Student: I have a minibinder designed against an ABC transporter ATP-binding protein from Rathayibacter toxicus, and I want to learn what makes it better. Which surface of the target does it cover?
Target sequence: MTTPVSFNNFSKSYGGDAVVSDVSFSVASGSIVGLLGPNGAGKSTTLRGLVGVLHPSSGTATVFGTAFTNLANPARKVGVHMDGLGFETGITARRHLEIYRLAAGMPRARVDEVLEQVDLAAHASKRVKKLSTGMRQRLGLATALIGDPELLVLDEPANGLDPSGIRWLRGFLRSFAARGGTVLISSHQLAELEQTIDEVVVLRRRVLYSGPLATLTSGGASSLEEGYFDLIDAAEGGALRG
Starting binder: MKKELEKSFKRFLKFIEIMIKSWIKNNSDKDFLKKILDALEKEIKEISEEEKSPFNSDVFKDLKEALEK

Tutor: It covers a mostly greasy surface. The target's Val53, Phe68, Val80, Leu85, Ile99 and Tyr100 offer nonpolar contacts, while its loops at 71–73 and 84–91 expose backbone that can form hydrogen bonds. Two charged residues stand out: Arg95, positive, and Glu88, negative. The binder lays two helices here. On helix 1, Phe12 and Phe15 meet the greasy part, and Ser22, Trp23 and Asn26 reach the 68–73 stretch. On helix 2, Leu40, Ile44 and Ile47 line up along Ile99, while Glu43 and Glu50 pair with Arg95. Structures and outcomes alike are computed here; nobody has measured binding.

Student: Take R11E on helix 1. The binder's Arg11 makes only faint contact with the target's Gly84, Leu85 and Gly86. Does the edit give better predicted affinity than the reference, which is the starting design?

Tutor: No, about equal predicted affinity, so the reference stays. Glu11 is just as loosely placed, near Gly84 and Leu85. Reversing the charge probably matters little because those neighbours carry no charge of their own.

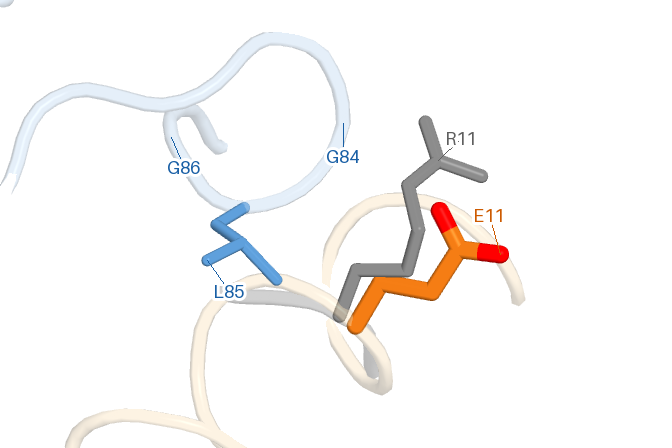
Close-up of R11E beside the target's Gly84, Leu85 and Gly86, with the old side chain in gray, the new one in orange and the target's residues in blue. Dashes in these pictures mark polar contacts in a single prediction; the description keeps to bonds found in a majority of the models.

Student: Now L5V with F15H, both on helix 1. Leu5 rests on the target's Glu88, and Phe15 is surrounded by Val53, Phe68, Val80 and Leu85. In predicted binding, is this an improvement or a regression?

Tutor: A predicted regression, and the reference stays. His15 keeps only Leu85, and Val5 has just a light touch on Glu88 and Thr89. A likely reason is that histidine is smaller and more polar than phenylalanine, a poor match for greasy neighbours, though the pair doesn't show how much L5V contributes.

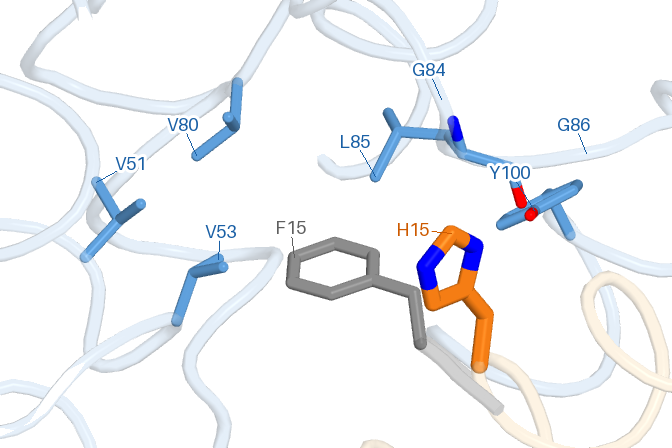
Close-up of F15H near the target's Val53, Val80, Leu85 and Tyr100.

Student: What about W23Y with E51Y? Trp23, late in helix 1, hydrogen-bonds to the backbone of the target's Ala72 and lies against Ala72, Asn73, Ala104 and Gly105. Glu51, on helix 2, sits by Gly90. Does this design represent a predicted improvement?

Tutor: No, a large predicted regression; the reference stays. Tyr23 keeps Asn73 and Gly105 but loses the hydrogen bond to Ala72. Tyr51 stays by Gly90 and even gains a hydrogen bond to its backbone. These contacts don't account for so large a drop, and the two edits can't be separated.

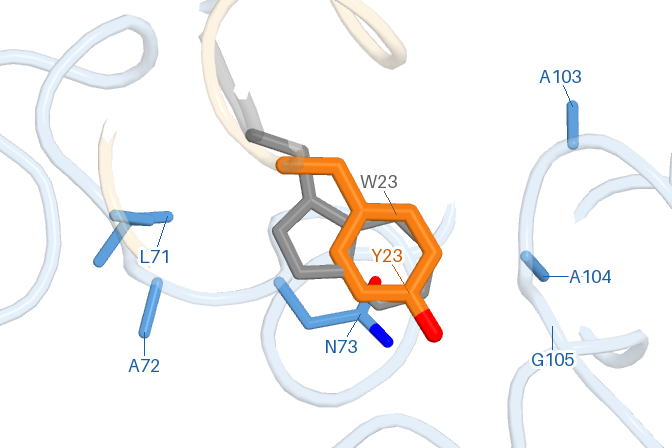
Close-up of W23Y near the target's Ala72, Asn73, Ala104 and Gly105.

Student: Consider A39W with E46Q on helix 2. Ala39 is a small residue against the target's Leu102, and Glu46 lies loosely near Arg95. Do these edits reduce how well the binder is predicted to hold the target?

Tutor: Yes, the predicted hold is greatly reduced, so the reference stays. The model no longer settles on a reliable placement, leaving no new contacts to interpret. Trp is far bulkier than Ala and may not fit beside Leu102, but E46Q also removes a negative charge near Arg95, so the blame can't be assigned.

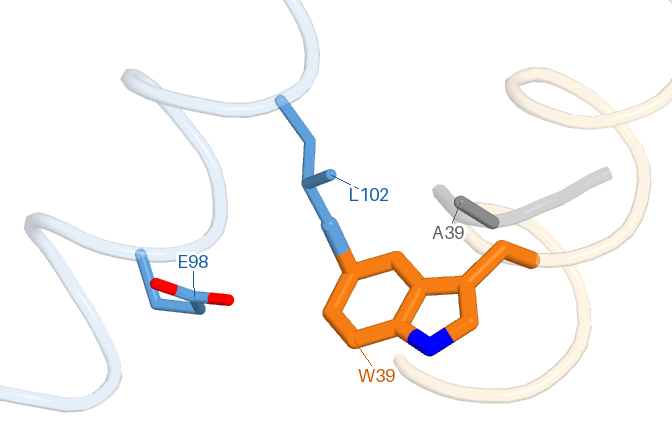
Close-up of A39W near the target's Glu98 and Leu102.

Student: S22Q with L40Y touches both helices. Ser22's side chain hydrogen-bonds to the backbone of the target's Phe68, Thr69 and Leu71, and the residue sits against Thr69 and Pro74. Leu40, on helix 2, meets Ile99, Leu102 and Ala103. How would you characterise the impact on the modelled bound state?

Tutor: It is strongly destabilised, by prediction, and the reference stays. Again the model finds no dependable placement. Both new side chains are larger than the ones they replace, so crowding is a plausible cause, but nothing here says which edit matters more.

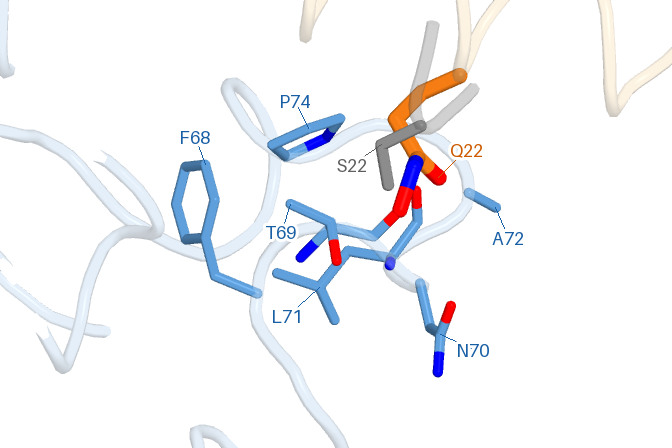
Close-up of S22Q near the target's Phe68, Thr69, Leu71 and Pro74.

Student: S22L changes that serine alone, exchanging a small polar side chain for a larger greasy one. Is the design predicted to bind more tightly than the reference?

Tutor: No, far less tightly, by prediction, and the reference stays. Leu22 touches Phe68, Thr69 and Pro74 but makes none of the serine's hydrogen bonds. Nearby, Phe15 loses its contacts with the target's Val53 and Phe68. The likeliest reason is bulk: leucine seems too large for this close-fitting spot.

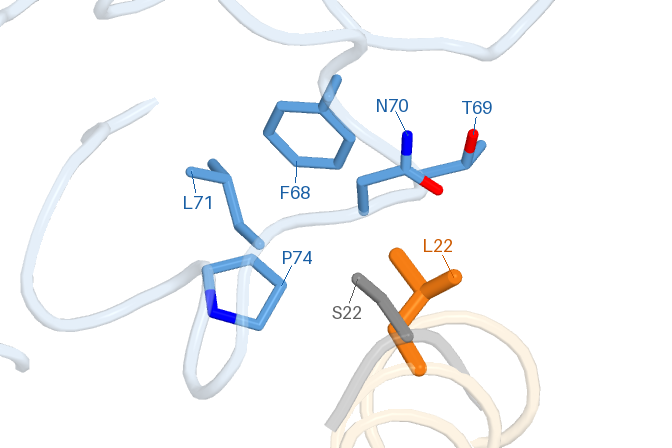
Close-up of S22L near the target's Phe68, Thr69, Leu71 and Pro74.

Student: F12M with I16L stays within helix 1. Phe12 lies against the target's His96, Ile99 and Tyr100 and shares a backbone hydrogen bond with Leu85; Ile16 touches Tyr100. Does the pair give better predicted affinity?

Tutor: No, about equal predicted affinity, so the reference stays. Met12 keeps Ile99 and Tyr100 but loses His96 and the backbone hydrogen bond, while Leu16 still meets Tyr100. Each edit swaps one nonpolar side chain for another, which probably explains the small effect.

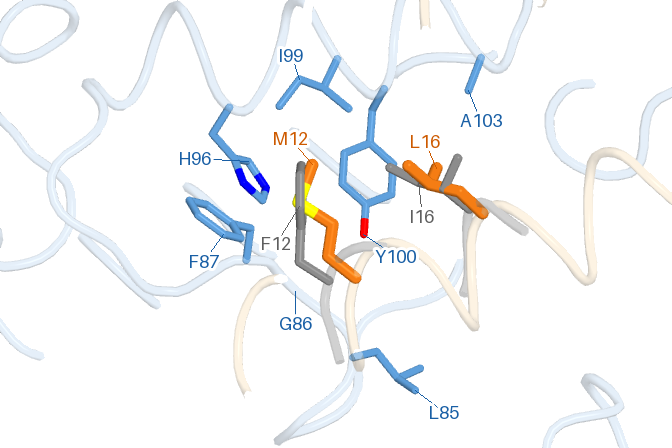
Close-up of F12M and I16L near the target's Leu85, His96, Ile99 and Tyr100.

Student: S22T with E50R combines a slightly larger residue at 22 with a charge reversal on helix 2, where Glu50 forms a salt bridge with the target's Arg95. Improvement or regression, in predicted binding?

Tutor: A predicted regression; the reference stays. Arg50 now sits close to Arg95, positive beside positive, and that repulsion is a likely contributor. Thr22 touches Thr69, Leu71 and Pro74 without the serine's hydrogen bonds, so it may share the blame.

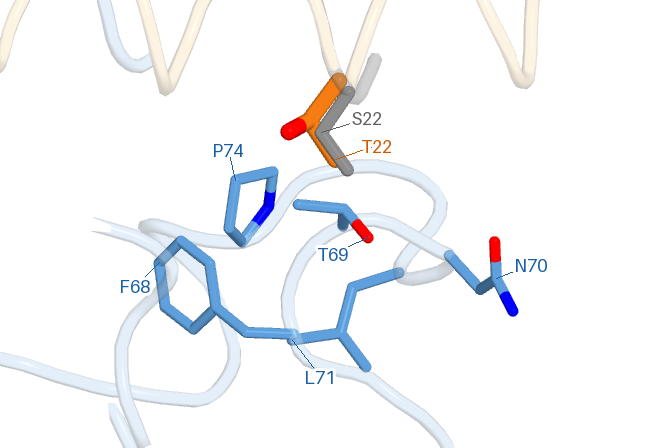
Close-up of S22T near the target's Phe68, Thr69, Leu71 and Pro74.

Student: F12M with W23M puts a flexible, nonpolar side chain at both positions. Phe12 has the contacts we just covered, and Trp23 still spans Ala72 to Gly105. Does this design represent a predicted improvement?

Tutor: Yes, a predicted improvement, and both edits are carried into the new reference. Met12 keeps the backbone hydrogen bond with the target's Leu85 and adds Phe87 to its neighbours. Met23 touches only Asn73, yet the binder's Phe32 and Ile36, on helix 2, now reach Gly105 and Ala103. Perhaps the smaller Met23 leaves room for them, but the pair shares the credit.

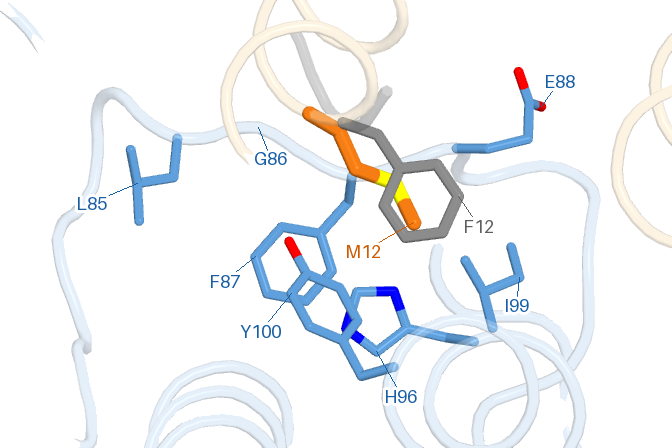
Close-up of F12M near the target's Leu85, Phe87, His96, Ile99 and Tyr100.

Student: M23F, on this new reference, returns an aromatic ring to position 23, where Met23 rests on the target's Asn73. Does it reduce the predicted hold?

Tutor: Yes, the hold is reduced, by prediction, and the reference stays. Phe23 still sits on Asn73, but Ser22 loses its hydrogen bond to the backbone of Phe68 and Ile36 leaves Ala103. A stiff ring may suit this spot less well than a flexible methionine.

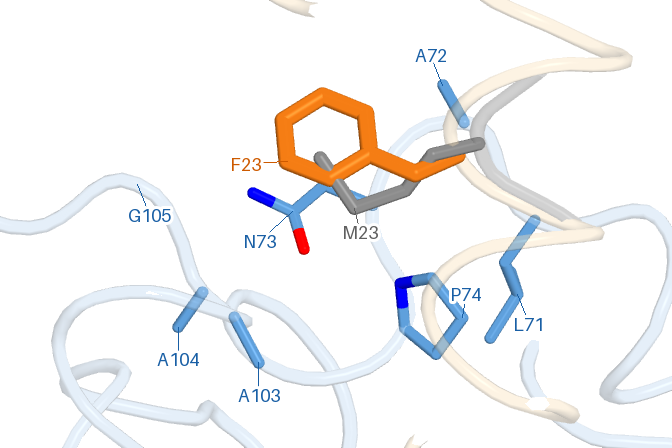
Close-up of M23F near the target's Ala72, Asn73, Ala104 and Gly105.

Student: F15W enlarges the ring in the greasy patch. In the reference, Phe15 touches the target's Val51, Val53, Phe68, Val80 and Leu85. How would you characterise the impact on the modelled bound state?

Tutor: It is essentially unaltered, by prediction, so the reference stays. Trp15 keeps all those neighbours and adds Tyr100, while Arg11 loses a hydrogen bond to the backbone of Gly84. Both side chains are large and aromatic, which probably explains why they perform alike.

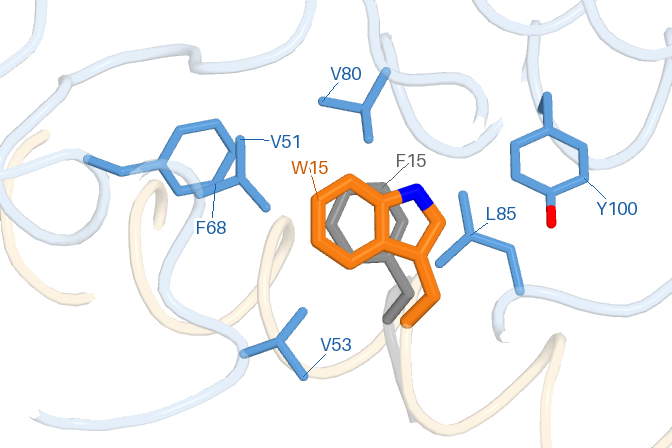
Close-up of F15W near the target's Val53, Phe68, Val80, Leu85 and Tyr100.

Student: F15Y with M23K adds a hydroxyl to the ring at 15 and a positive charge at 23. Is this design predicted to bind more tightly?

Tutor: No, less tightly, by prediction, and the reference stays. Tyr15 gains Tyr100 but gives up the target's Val51 and Val53. Lys23 hydrogen-bonds to Asn73 and touches Ala104, while Ile36 again loses Ala103. Both edits add polarity where the reference is nonpolar, a possible reason, though neither can be singled out.

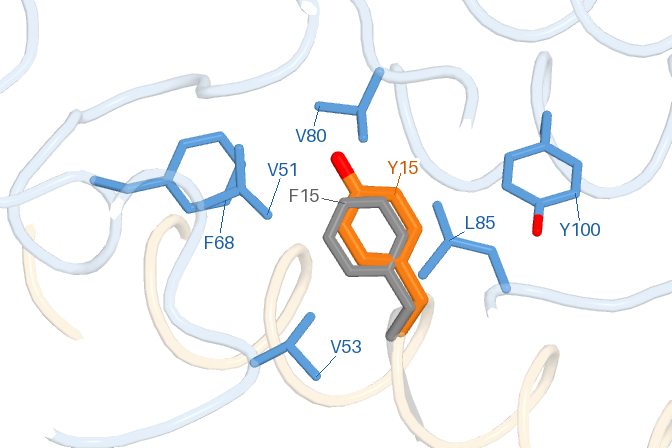
Close-up of F15Y near the target's Val51, Val53, Phe68, Val80 and Tyr100.

Student: F15V keeps position 15 nonpolar but makes it much smaller. Does that give better predicted affinity?

Tutor: No, poorer predicted affinity, and the reference stays. Val15 has no lasting contact with the target at all. It is probably too small to fill the space the ring occupied, and as a single edit it can take the blame.

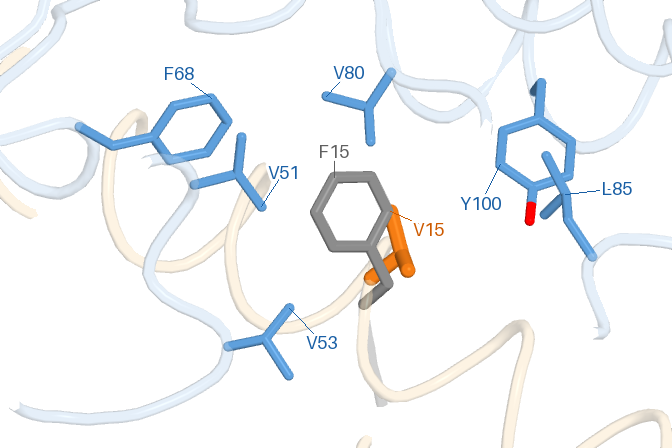
Close-up of F15V near the target's Val53, Phe68, Val80 and Leu85.

Student: E51L is on helix 2. In the reference, Glu51 lies against the target's Glu88 and Gly90, with its negative charge close to that of Glu88, but it also forms a salt bridge with Arg127. Improvement or regression, in predicted binding?

Tutor: A predicted improvement, and E51L joins F12M and W23M in the new reference. Leu51 still rests on Glu88 and Gly90, and the salt bridge is gone. Removing the repulsion from Glu88 apparently outweighs that loss.

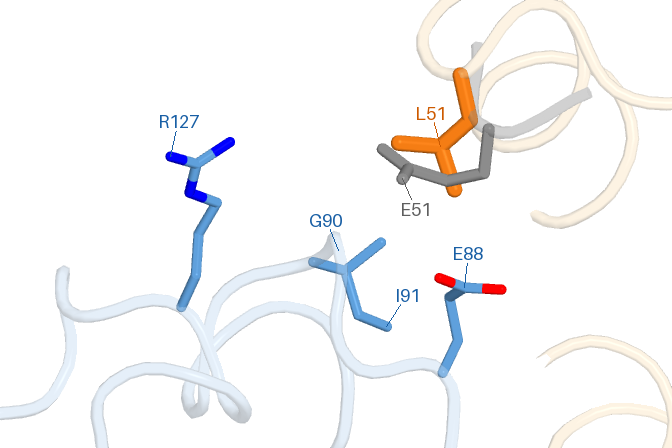
Close-up of E51L near the target's Glu88, Gly90 and Arg127.

Student: F15I tries a branched, nonpolar side chain in place of Phe15, which now touches the target's Val53, Phe68, Val80 and Leu85. Does it represent a predicted improvement?

Tutor: No, a predicted regression; the reference stays. Ile15 reaches Phe68, Leu85 and Tyr100 but loses Val53 and Val80. It is greasy enough, so the likely shortfall is size and the missing ring.

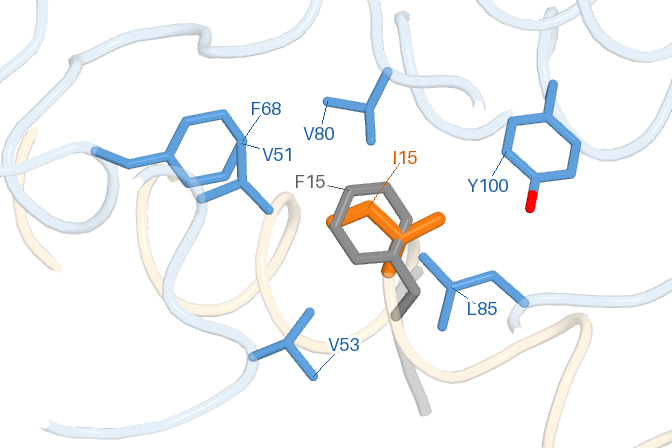
Close-up of F15I near the target's Val53, Phe68, Val80, Leu85 and Tyr100.

Student: I20M, on helix 1, replaces an isoleucine that rests on the target's Ala103. Does it reduce the predicted hold?

Tutor: No, the predicted hold is unaffected, and the reference stays. Met20 makes the same contact with Ala103, and one nonpolar side chain seems to serve as well as the other.

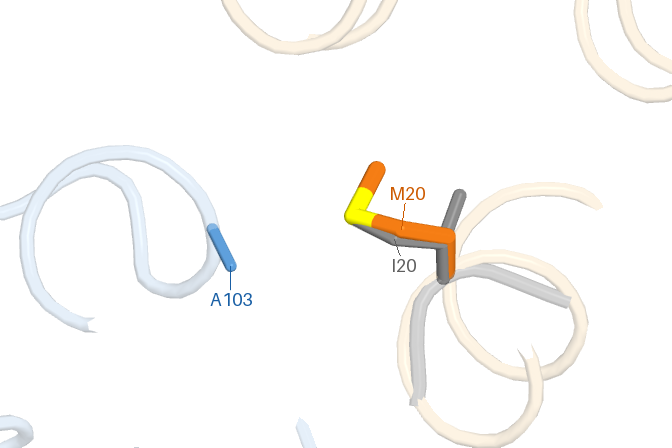
Close-up of I20M beside the target's Ala103.

Student: F15W with S22A pairs the larger ring with a residue that can't form the serine's side-chain hydrogen bonds to the backbone of Phe68, Thr69 and Leu71. How would you characterise the impact on the modelled bound state?

Tutor: It is about unaltered, by prediction, so the reference stays. Trp15 adds Val51 and Tyr100 to the neighbours of Phe15, and Ala22 still touches Thr69 and Pro74. Staying small may matter more at 22 than hydrogen bonding, though Trp15 could be masking a cost.

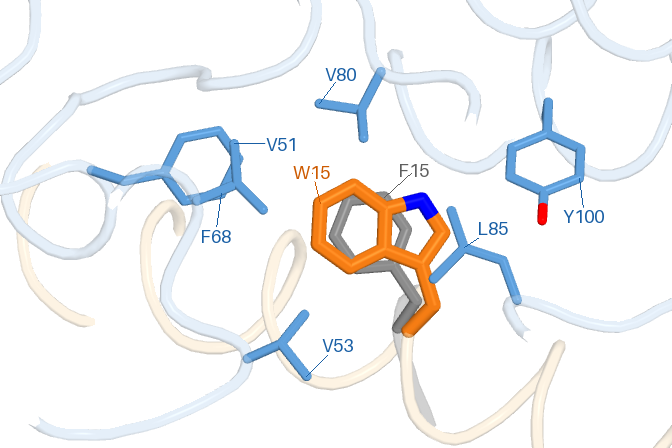
Close-up of F15W near the target's Val51, Val53, Phe68, Leu85 and Tyr100.

Student: I18N puts a polar side chain on helix 1 where Ile18 touches the target's Val53 and Phe68. Is the design predicted to bind more tightly?

Tutor: No, just as tightly, by prediction, and the reference stays. Asn18 has no lasting contact with the target, and Ser22 loses its hydrogen bond to the backbone of Phe68. Those losses suggest a cost that doesn't appear, and the contacts don't explain why.

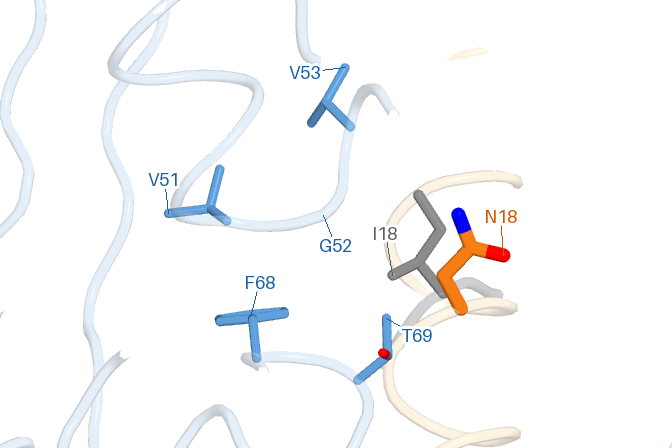
Close-up of I18N near the target's Val51, Val53, Phe68 and Thr69.

Student: Which design stands as the overall best?

Tutor: The one carrying F12M, W23M and E51L, which is predicted to be far better than the starting design.
Final binder: MKKELEKSFKRMLKFIEIMIKSMIKNNSDKDFLKKILDALEKEIKEISEELKSPFNSDVFKDLKEALEK

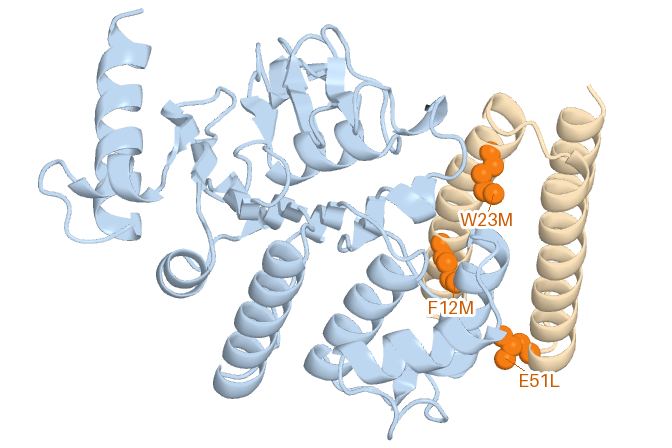
The whole final complex, with the target in pale blue, the binder in pale orange and the side chains that differ from the start shown as orange spheres.

Student: So what does this target want from a binder?

Tutor: The predictions favor a large, nonpolar ring at position 15, against the target's Val53, Phe68, Val80 and Leu85. Phe and Trp perform alike there, while Val and Ile fall short on their own. His and Tyr also do worse, but only in pairs with other edits.

Position 12 wants a nonpolar side chain facing Ile99 and Tyr100, and both Phe and Met serve. At 23, beside Asn73, Met is favored over Phe. Tyr and Lys there belong to weaker pairs, and Met's own gain is shared with F12M.

Position 22 should stay small. Leu alone is very costly, and designs with Gln or Thr also fare worse, each alongside a second edit. Ser works, and Ala appears tolerable when paired with Trp15.

On helix 2, the charges should complement the target. Leu51 is favored over a glutamate facing Glu88, while Glu43, Glu46 and Glu50 all pair with Arg95 in the final model. Placing an arginine at 50 looks unwise, though it was tried only together with S22T. Bulky replacements at 39 and 40, near Leu102, are also best avoided, with the same caution about paired edits.

Positions 11, 18 and 20 seem forgiving of the single changes tried. That makes them poor places to look for large gains, but perhaps useful ones for adjusting other properties.